# Side-chain swaps in a minibinder against a DUF1687 domain-containing protein

A tryptophan on one of the target's helices was the most distinctive residue of this binding site on a DUF1687 domain-containing protein. Around it lay threonine-bearing strands, a loop near the amino terminus and a helical face carrying acidic side chains.

The target sequence was: MFRFHKPLDTVTLFHKAGSPASMRVAALLKQVSAQATATATATEDQASDHSAQSAQQQQRAEFDLQITEDAPTPDQLKTILEYIGAPSVGAVIKGARTEAEALRTFKQKPDSFQWPLVVDWNNGRAAAGADESKILKMLNELNKEK

The starting binder, a helical protein of 69 residues, was: DYHLEEAYRRGKYHETIKLIRYILRRYRKEFEKRPEYYEAIYYYLKYLAGGMKREDLEEAVKLVEKLLQ

Co-folded model of the target and the binder:
């Protein structure tokens, strides 16, 4: 009712239905999300047992997974480009070398946006493409920044 | 101070997003004890991550302004 919980982090997948690479990323993120929920549930059960709270290995805290087939809005794209950084803008918008070029190119040619893309909004990170190791690394680097 | 409400009223929504993010991070230790902090984060992310309804961004602005007072 009025118990205020810290809101879950939000992770968005910009998903291209029918793309095998994007479908593998979607499956990966659903698995990571399910694992994080299961771990949170198990931890609550163990808390009643006097057992040490030694999380076995640092795992991603529970998050809200949002999967969209829509291209990013201009505000979302600007944020993604800020997160991913100048050297990587071409991985987000095909052919772009700068943020300004990426924004112009996307406005003129929306299909220049490269799918899939994963954004961790709360931690200021984005991963372009379907490299599952990079996506997992990004998601599991929680609490490195204070 | 930061002219956050003015940025929103002038339709500078990306600047508004950046200001909200900056303010909430800059004063985190002071704000995180107040429920308005978590409400502001909720509406800010609801706007940014999915909904894109101006009402959600406006609510985030109001909550951040309240935190700054």
């Amino acid at each position: 009712m009025f118990r205020f919980h810290k809101p879950l982090d939000t992770v968005t997948l910009f998903h291209k239905a029918g793309s095998p690479a994007s479908m593998r990323v979607a499956a990966l993120l659903k698995q990571v999300s399910a694992q994080a929920t299961a771990t949170a549930t198990a931890t609550e059960d163990q808390a009643s047992d006097h057992s040490a709270q030694s999380a076995q290995q640092q795992q991603r805290a529970e998050f809200d997974l949002q999967i969209t087939e829509d291209a990013p809005t201009p505000d979302q794209l600007k944020t993604i480009l800020e997160y991913i950084g100048a050297p990587s803008v071409g991985a987000v918008i095909k052919g772009a070398r700068t943020e300004a070029e990426a924004l112009r190119t996307f406005k003129q040619k929306p299909d220049s946006f490269q799918w899939p893309l994963v954004v961790d909004w709360n931690n200021g990170r984005a991963a372009a493409g379907a490299d599952e190791s990079k996506i997992l690394k990004m998601l599991n680097e929680l609490n490195k920044e204070k | 101070d930061y002219h956050l409400e003015e940025a929103y009223r002038r339709g500078k929504y990306h600047e508004t997003i950046k200001l909200i993010r900056y303010i909430l991070r800059r004063y985190r230790k002071e704000f995180e004890k107040r429920p308005e902090y978590y409400e502001a984060i909720y509406y800010y992310l609801k706007y940014l991550a999915g909904g894109m309804k101006r009402e959600d961004l406006e609510e985030a602005v109001k909550l951040v302004e309240k935190l700054l007072q």

All structures and binding effects here were predicted by a model, so experiments might show something different. Each candidate was made from the incumbent, the best design up to that point, and compared with it. Swaps always refer to binder residues.

## 1. p.Glu5Arg + p.Arg25Lys + p.Ala49Gln

The first candidate, p.Glu5Arg + p.Arg25Lys + p.Ala49Gln, scored below the starting design. Binder Ala49, in the loop after helix 3, had rested against target Thr10 and Trp121, whereas Glu5 in binder helix 1 and Arg25 in helix 2 had no lasting partners. The candidate could not be placed reliably on the target. Position 49 was the natural suspect, although three simultaneous swaps could not establish that.

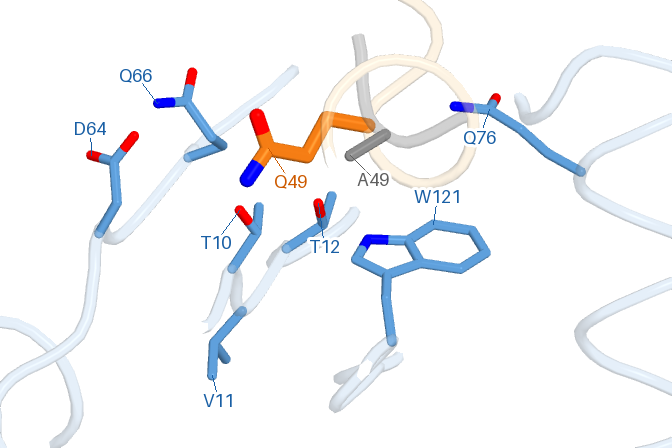
The p.Ala49Gln swap is overlaid on the earlier pose near target Thr10 and Trp121, with the old side chain gray, the new one orange and target residues blue. Each close-up shows one of several predicted models, with close polar atoms joined by dashes; the text follows the consensus of the predictions, so the two can differ.

## 2. p.Ala49Gln

Alone, p.Ala49Gln was predicted to destabilize the complex greatly. A methyl group beside target Thr10 and Trp121 became a longer, polar side chain, and no dependable binding mode remained. The starting scaffold apparently could not accommodate glutamine there.

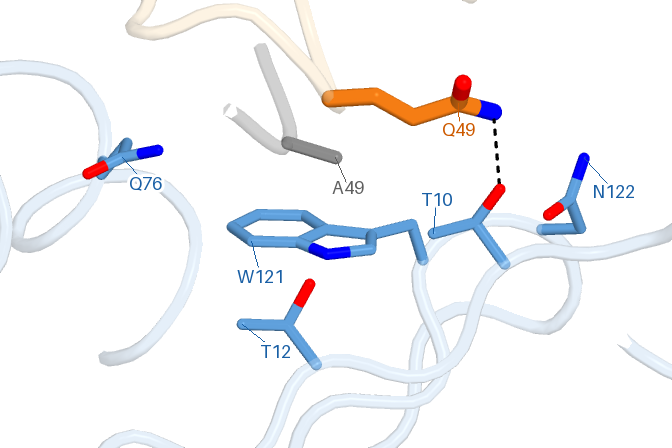
The p.Ala49Gln swap is shown with target Thr10, Thr12 and Trp121.

## 3. p.Glu59Lys

The charge reversal p.Glu59Lys scored about level with the incumbent and was not kept. Neither side chain at this helix 4 position engaged the target steadily, which probably explained the indifference to charge.

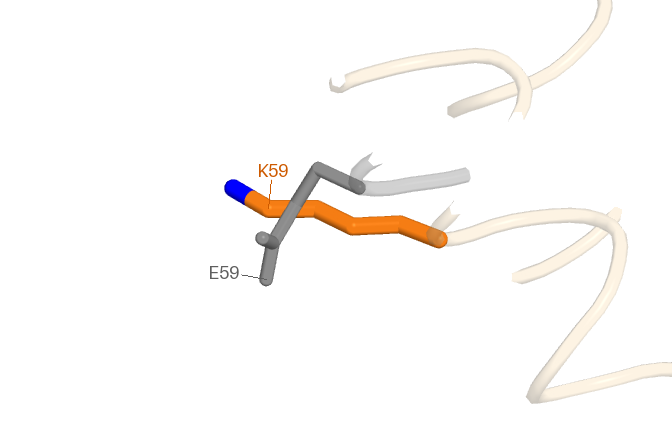
The p.Glu59Lys swap is shown with no target residue near enough to draw.

## 4. p.Arg25Lys + p.Ala49Gln + p.Gly50Pro

Combining p.Arg25Lys + p.Ala49Gln + p.Gly50Pro gave a candidate that scored far below the incumbent. Binder Gly50, in the loop, had only grazed target Gln76. Proline restricts a backbone that glycine leaves flexible, but without a trustworthy model of the complex its effect could not be read. The glutamine swap had already caused a large drop by itself.

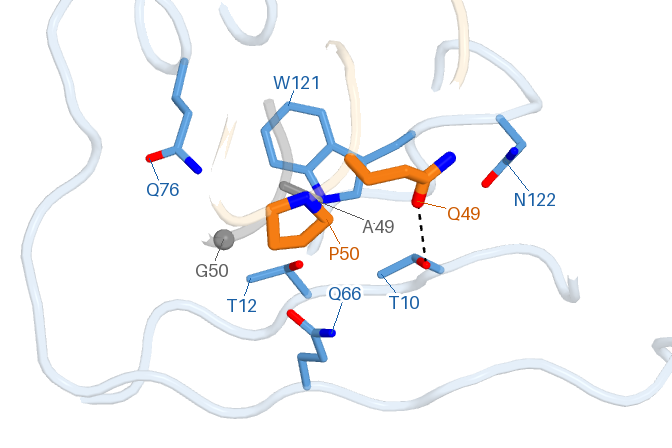
The p.Ala49Gln + p.Gly50Pro swaps appear beside target Thr10, Thr12, Gln76 and Trp121.

## 5. p.Arg25Lys + p.Leu45Asn + p.Ala49Gln

Strong destabilization was predicted for p.Arg25Lys + p.Leu45Asn + p.Ala49Gln. Leu45, on binder helix 3, had lain just within reach of target Thr10, Trp121 and Asn122. The candidate's placement was uncertain, and because it also carried Gln49, the result said little about asparagine at position 45.

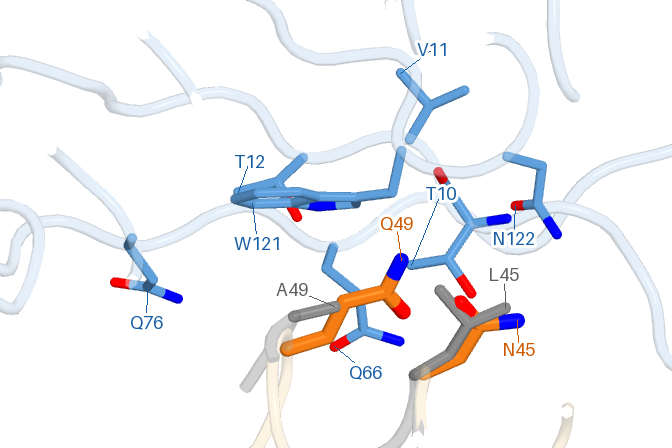
The p.Leu45Asn + p.Ala49Gln swaps are overlaid on the earlier pose near target Thr10, Trp121 and Asn122.

## 6. p.Glu39His + p.Leu48Ala + p.Met52Tyr

The candidate p.Glu39His + p.Leu48Ala + p.Met52Tyr scored far below the incumbent. On binder helix 3, Glu39 had no regular partner, but Leu48 had nestled against target Thr79 and Trp121 and made a backbone hydrogen bond to Gln76. The binder's loop residue Met52 had leaned on target Thr73. No convincing complex emerged. Losing leucine's nonpolar bulk was a plausible cause, though it was not tested separately.

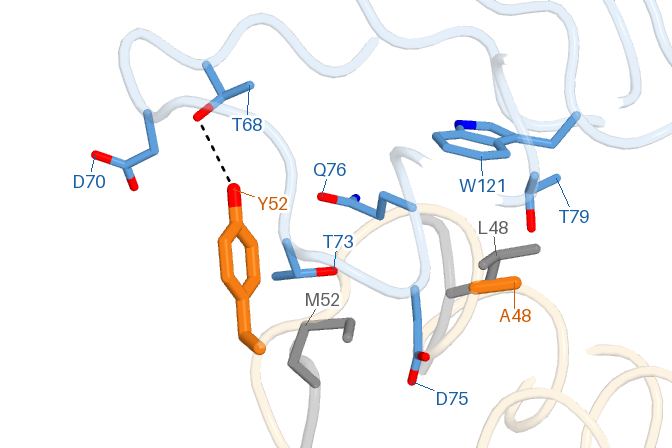
The p.Leu48Ala + p.Met52Tyr swaps are shown with target Thr73, Gln76, Thr79 and Trp121.

## 7. p.Met52Gly

The single swap p.Met52Gly was predicted to stabilize the complex, and this candidate became the incumbent. Glycine gave up the methionine's contact with target Thr73, while elsewhere binder Tyr38 gained one with target His5. A more flexible loop may have let the binder settle differently. A visible contact, therefore, was not necessarily worth keeping.

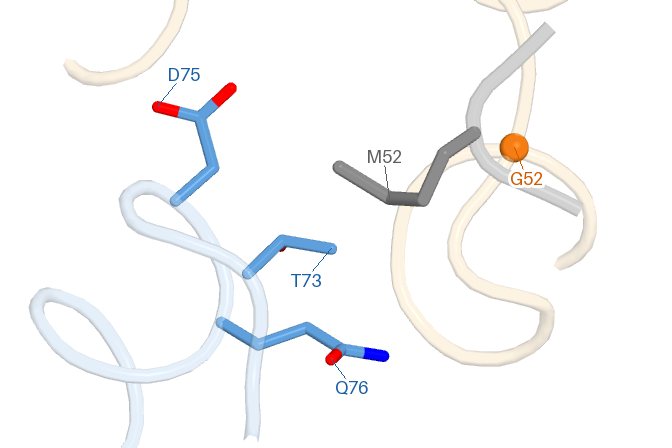
The p.Met52Gly swap is shown near target Thr73, Asp75 and Gln76.

## 8. p.Ile17Val + p.Tyr44Phe + p.Leu48Phe

With p.Ile17Val + p.Tyr44Phe + p.Leu48Phe, the design scored far below the new incumbent. Ile17 on binder helix 2 had met target Asp75, binder Tyr44 on helix 3 had brushed target Tyr83, and binder Leu48 had fitted among target Gln76, Thr79 and Trp121. The new contacts could not be modelled reliably. All three replacements were nonpolar, which suggested that shape, or the lost tyrosine hydroxyl, mattered at one or more of these positions.

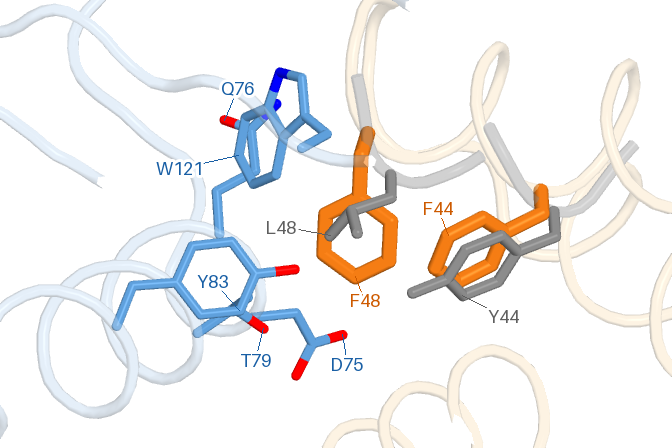
The p.Tyr44Phe + p.Leu48Phe swaps appear with target Thr79, Tyr83 and Trp121.

## 9. p.Ala49Pro

Introducing p.Ala49Pro was predicted to destabilize the complex severely. Alanine had sat against target Thr10 and Trp121, whereas the proline variant found no well-defined position. Proline removes a backbone hydrogen-bond donor and limits backbone angles, either of which might have distorted the loop at this point.

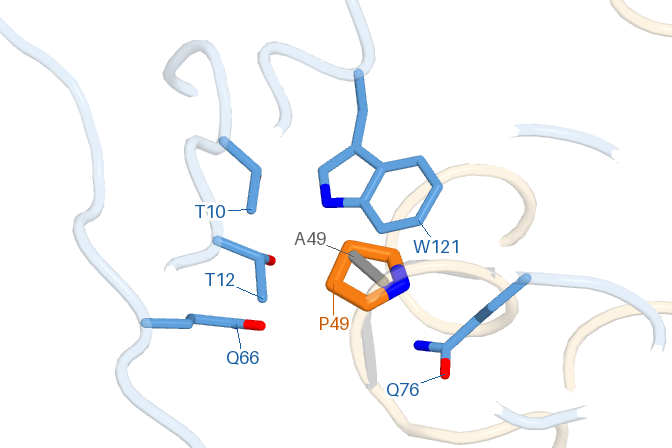
The p.Ala49Pro swap is shown beside target Thr10, Thr12 and Trp121.

## 10. p.Ala49Gln

Repeated on the Gly52 incumbent, p.Ala49Gln scored far below it. This time the contacts could be read: glutamine kept alanine's contact with target Thr10 but lost Trp121. Binder Leu48 also parted from target Thr79, and binder Tyr38 from target His5. In this setting the longer side chain seemed to disturb the wider interface without earning a hydrogen bond in return.

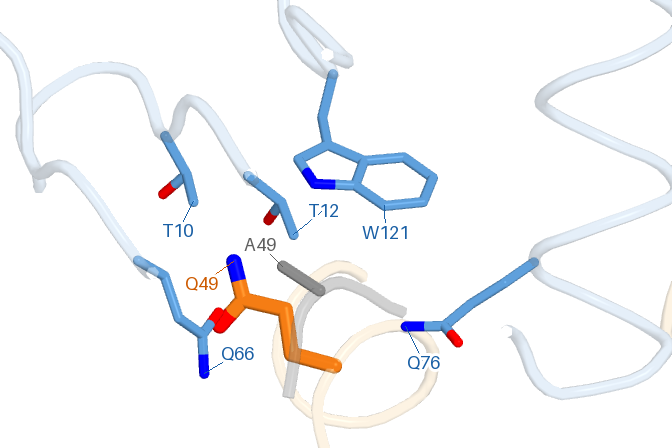
The p.Ala49Gln swap is shown with target Thr10, Gln66 and Trp121.

## 11. p.Arg21Leu

The swap p.Arg21Leu was predicted to destabilize the complex. Arg21, on binder helix 2, had both lain against target Tyr83 and hydrogen-bonded to it, while leucine made only glancing contact. The position probably needed arginine's reach and polar tip, neither of which leucine could supply.

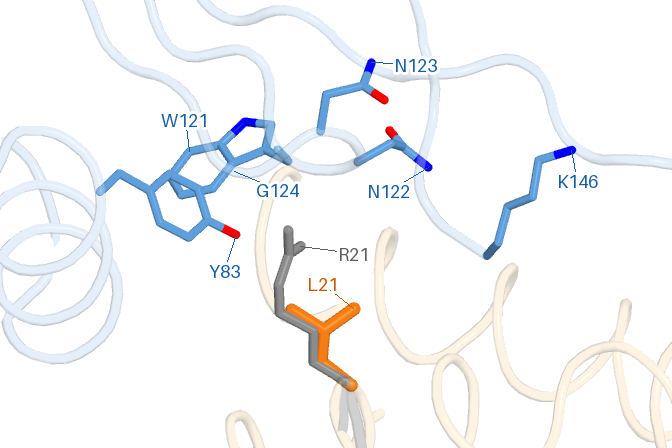
The p.Arg21Leu swap appears near target Tyr83, Trp121 and Asn122.

## 12. p.Glu5Arg + p.Arg25Lys + p.Leu45Asn

The combination p.Glu5Arg + p.Arg25Lys + p.Leu45Asn scored above the incumbent, and all three swaps were carried forward with Gly52. Binder Asn45 contacted both target Trp121 and Asn122, where leucine had engaged only Asn122. Binder Lys25 lay more fully against target Lys146 than arginine had, and position 5 still had no steady partner.

A compact amide may have suited the partly polar surface beside the tryptophan, but no swap could be credited individually. The gain came despite the loss of contacts between binder Ile17 and target Asp75, and between binder Tyr38 and target His5 and Pro7.

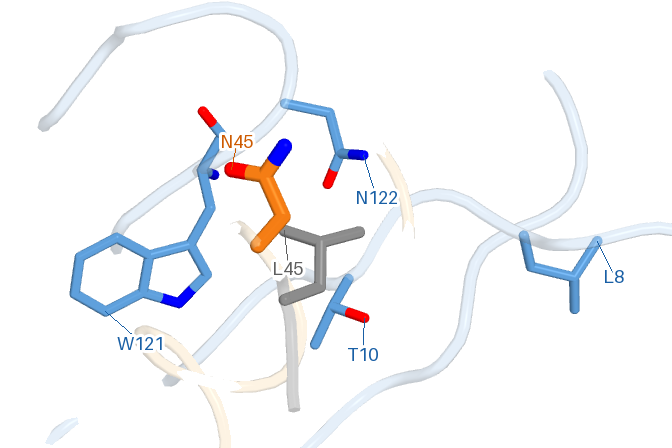
The p.Leu45Asn swap is shown with target Thr10, Trp121 and Asn122.

## 13. p.Tyr42Arg + p.Asn45Ser + p.Leu48Ser

Three swaps on helix 3, p.Tyr42Arg + p.Asn45Ser + p.Leu48Ser, were predicted to destabilize the complex greatly. Binder Arg42 retained tyrosine's contact with target Pro7, adding a hydrogen bond to its backbone and a salt bridge to target Asp9. Binder Ser45 kept asparagine's partners, and binder Ala49 gained a backbone hydrogen bond to target Gln76.

Binder Ser48, however, lost target Thr79 while keeping Gln76 and Trp121, and binder Tyr47 no longer pressed against target Asp75. One reading was that extra polar bonds, which must compete with water, could not repay the loss of leucine's nonpolar packing.

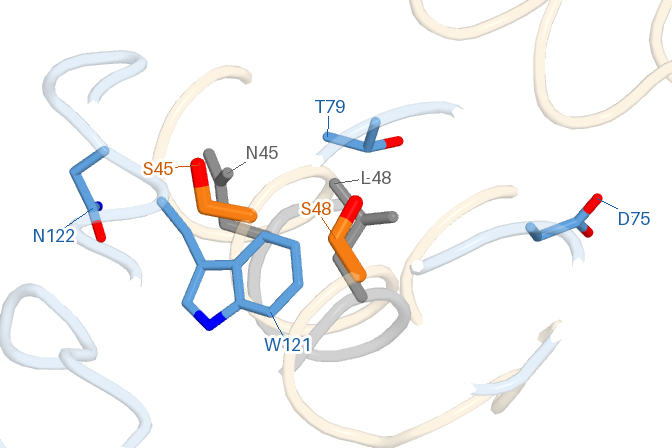
The p.Asn45Ser + p.Leu48Ser swaps appear beside target Thr79, Trp121 and Asn122.

## 14. p.Tyr13Arg + p.Ala49Gln + p.Gly50Pro

Together, p.Tyr13Arg + p.Ala49Gln + p.Gly50Pro were predicted to stabilize the complex, and all three passed into the new incumbent. On binder helix 2, Tyr13 had scarcely reached target Asp75, whereas arginine lay against it and formed a salt bridge. Binder Gln49 stayed against target Thr10, now with a hydrogen bond, and traded target Trp121 for Gln66. Binder Pro50 met target Thr12 and Thr68, where glycine had made no lasting contact. Binder Ile17 regained target Asp75, although binder Lys18 lost its salt bridge to target Glu82.

The same loop pair had fared very poorly in candidate 4, which lacked Arg5, Arg13, Asn45 and Gly52. Its fit against the target's strands thus appeared to depend on the rest of the binder, and its contribution could not be separated from that of Arg13.

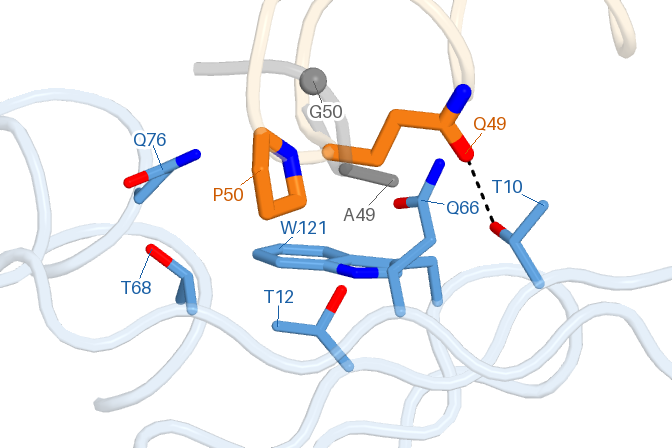
The p.Ala49Gln + p.Gly50Pro swaps are shown with target Thr10, Thr12, Gln66 and Thr68.

## 15. p.His14Thr + p.Arg21His + p.Ile41Ser

The candidate carrying p.His14Thr + p.Arg21His + p.Ile41Ser scored far below the incumbent. On binder helix 2, His14 had contacted target Lys78 and hydrogen-bonded to Glu82, while binder Arg21 had formed a salt bridge with target Glu82 and lain against Tyr83. Ile41 on binder helix 3 had merely skimmed target Asn122. No reliable arrangement was found, perhaps because the shorter side chains on helix 2 could no longer satisfy the glutamate.

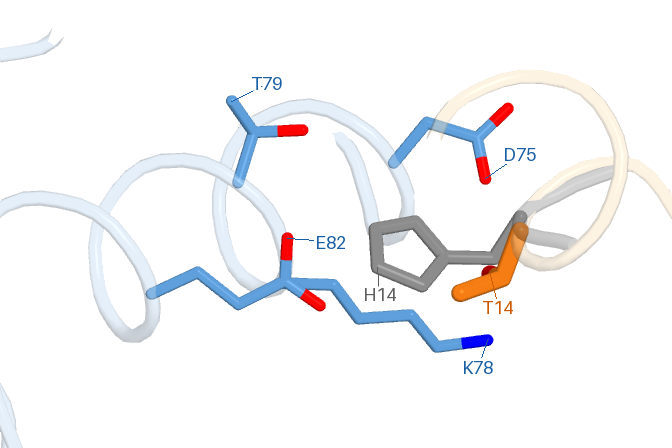
The p.His14Thr swap is overlaid on the earlier pose near target Lys78, Thr79 and Glu82.

## 16. p.His14Trp + p.Lys18His + p.Tyr44Phe

For p.His14Trp + p.Lys18His + p.Tyr44Phe, the prediction was a large destabilization. Binder His14 and Lys18 had both adjoined target Glu82, and binder Tyr44 had lightly touched target Tyr83. The candidate's position on the target was unresolved. Tryptophan is much bulkier than histidine, and histidine is mostly neutral where lysine is positive, so disruption around the glutamate was again plausible. A cost from removing the Tyr44 hydroxyl could not be excluded.

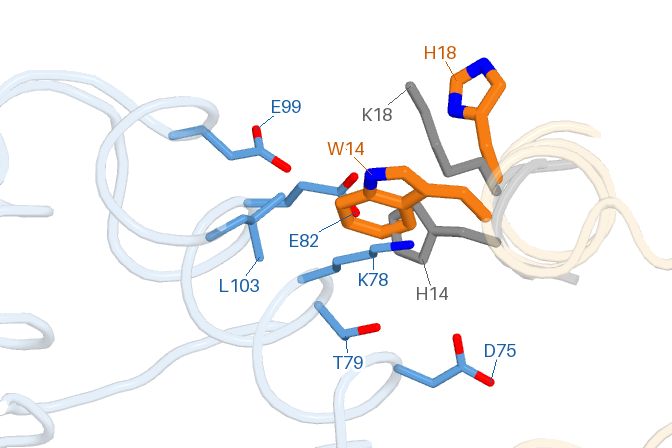
The p.His14Trp + p.Lys18His swaps are overlaid on the earlier pose near target Asp75, Lys78 and Glu82.

## 17. p.Asn45Ser + p.Gln49Asn + p.Pro50Leu

With p.Asn45Ser + p.Gln49Asn + p.Pro50Leu, the candidate scored far below the incumbent. Binder Asn45 had by then only brushed target Trp121 and Asn122, while binder Gln49 and Pro50 had covered target Thr10, Thr12, Gln66 and Thr68. No credible complex was obtained. Asparagine, one methylene shorter than glutamine, may have missed the hydrogen bond to target Thr10, and leucine would have released proline's restraint on the loop.

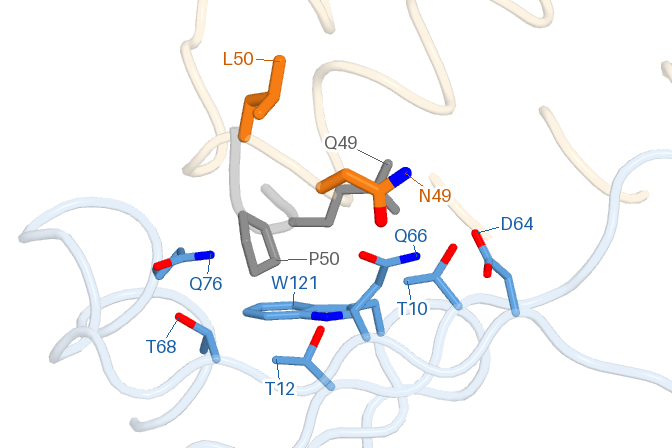
The p.Gln49Asn + p.Pro50Leu swaps appear with target Thr10, Thr12, Gln66 and Thr68.

## The final design and the target's preferences

Candidate 14 was the best design overall. It scored far above the start, and its interface was predicted with confidence. It carried p.Glu5Arg + p.Tyr13Arg + p.Arg25Lys + p.Leu45Asn + p.Ala49Gln + p.Gly50Pro + p.Met52Gly.

Its sequence was: DYHLREAYRRGKRHETIKLIRYILKRYRKEFEKRPEYYEAIYYYNKYLQPGGKREDLEEAVKLVEKLLQ

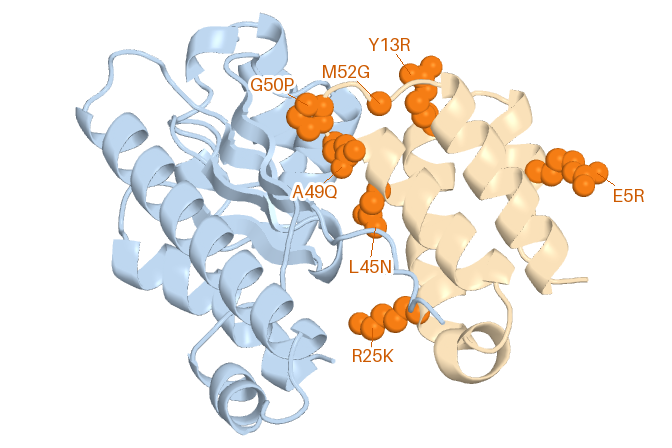
The whole final complex is shown with the target pale blue, the binder pale orange and the side chains that differ from the start as orange spheres.

The predictions favored basic and hydrogen-bonding side chains on binder helix 2, opposite the target's acidic face. Binder Arg13 and the nonpolar Ile17 met target Asp75, while binder His14, Lys18 and Arg21 gathered around target Glu82. Arg21, which also reached target Tyr83, was the only one of these tested alone.

On binder helix 3, they favored a medium-sized aliphatic residue, Leu48, against target Thr79 and Trp121. Binder Tyr38, Tyr42 and Tyr47 lay against target Lys6, Pro7 and Asp75, respectively, and a small amide was accepted at position 45. In the following binder loop they favored glycine at 52, with Gln49 and Pro50 facing the target's strands, although that pair succeeded only alongside the other retained swaps.

The clearest choices to avoid, by these predictions, were leucine at binder position 21, proline at 49 and glutamine at 49 without supporting changes. Candidates that shrank or enlarged binder His14 or Leu48 also scored far lower, always with other swaps present, so the predictions favored leaving both in place.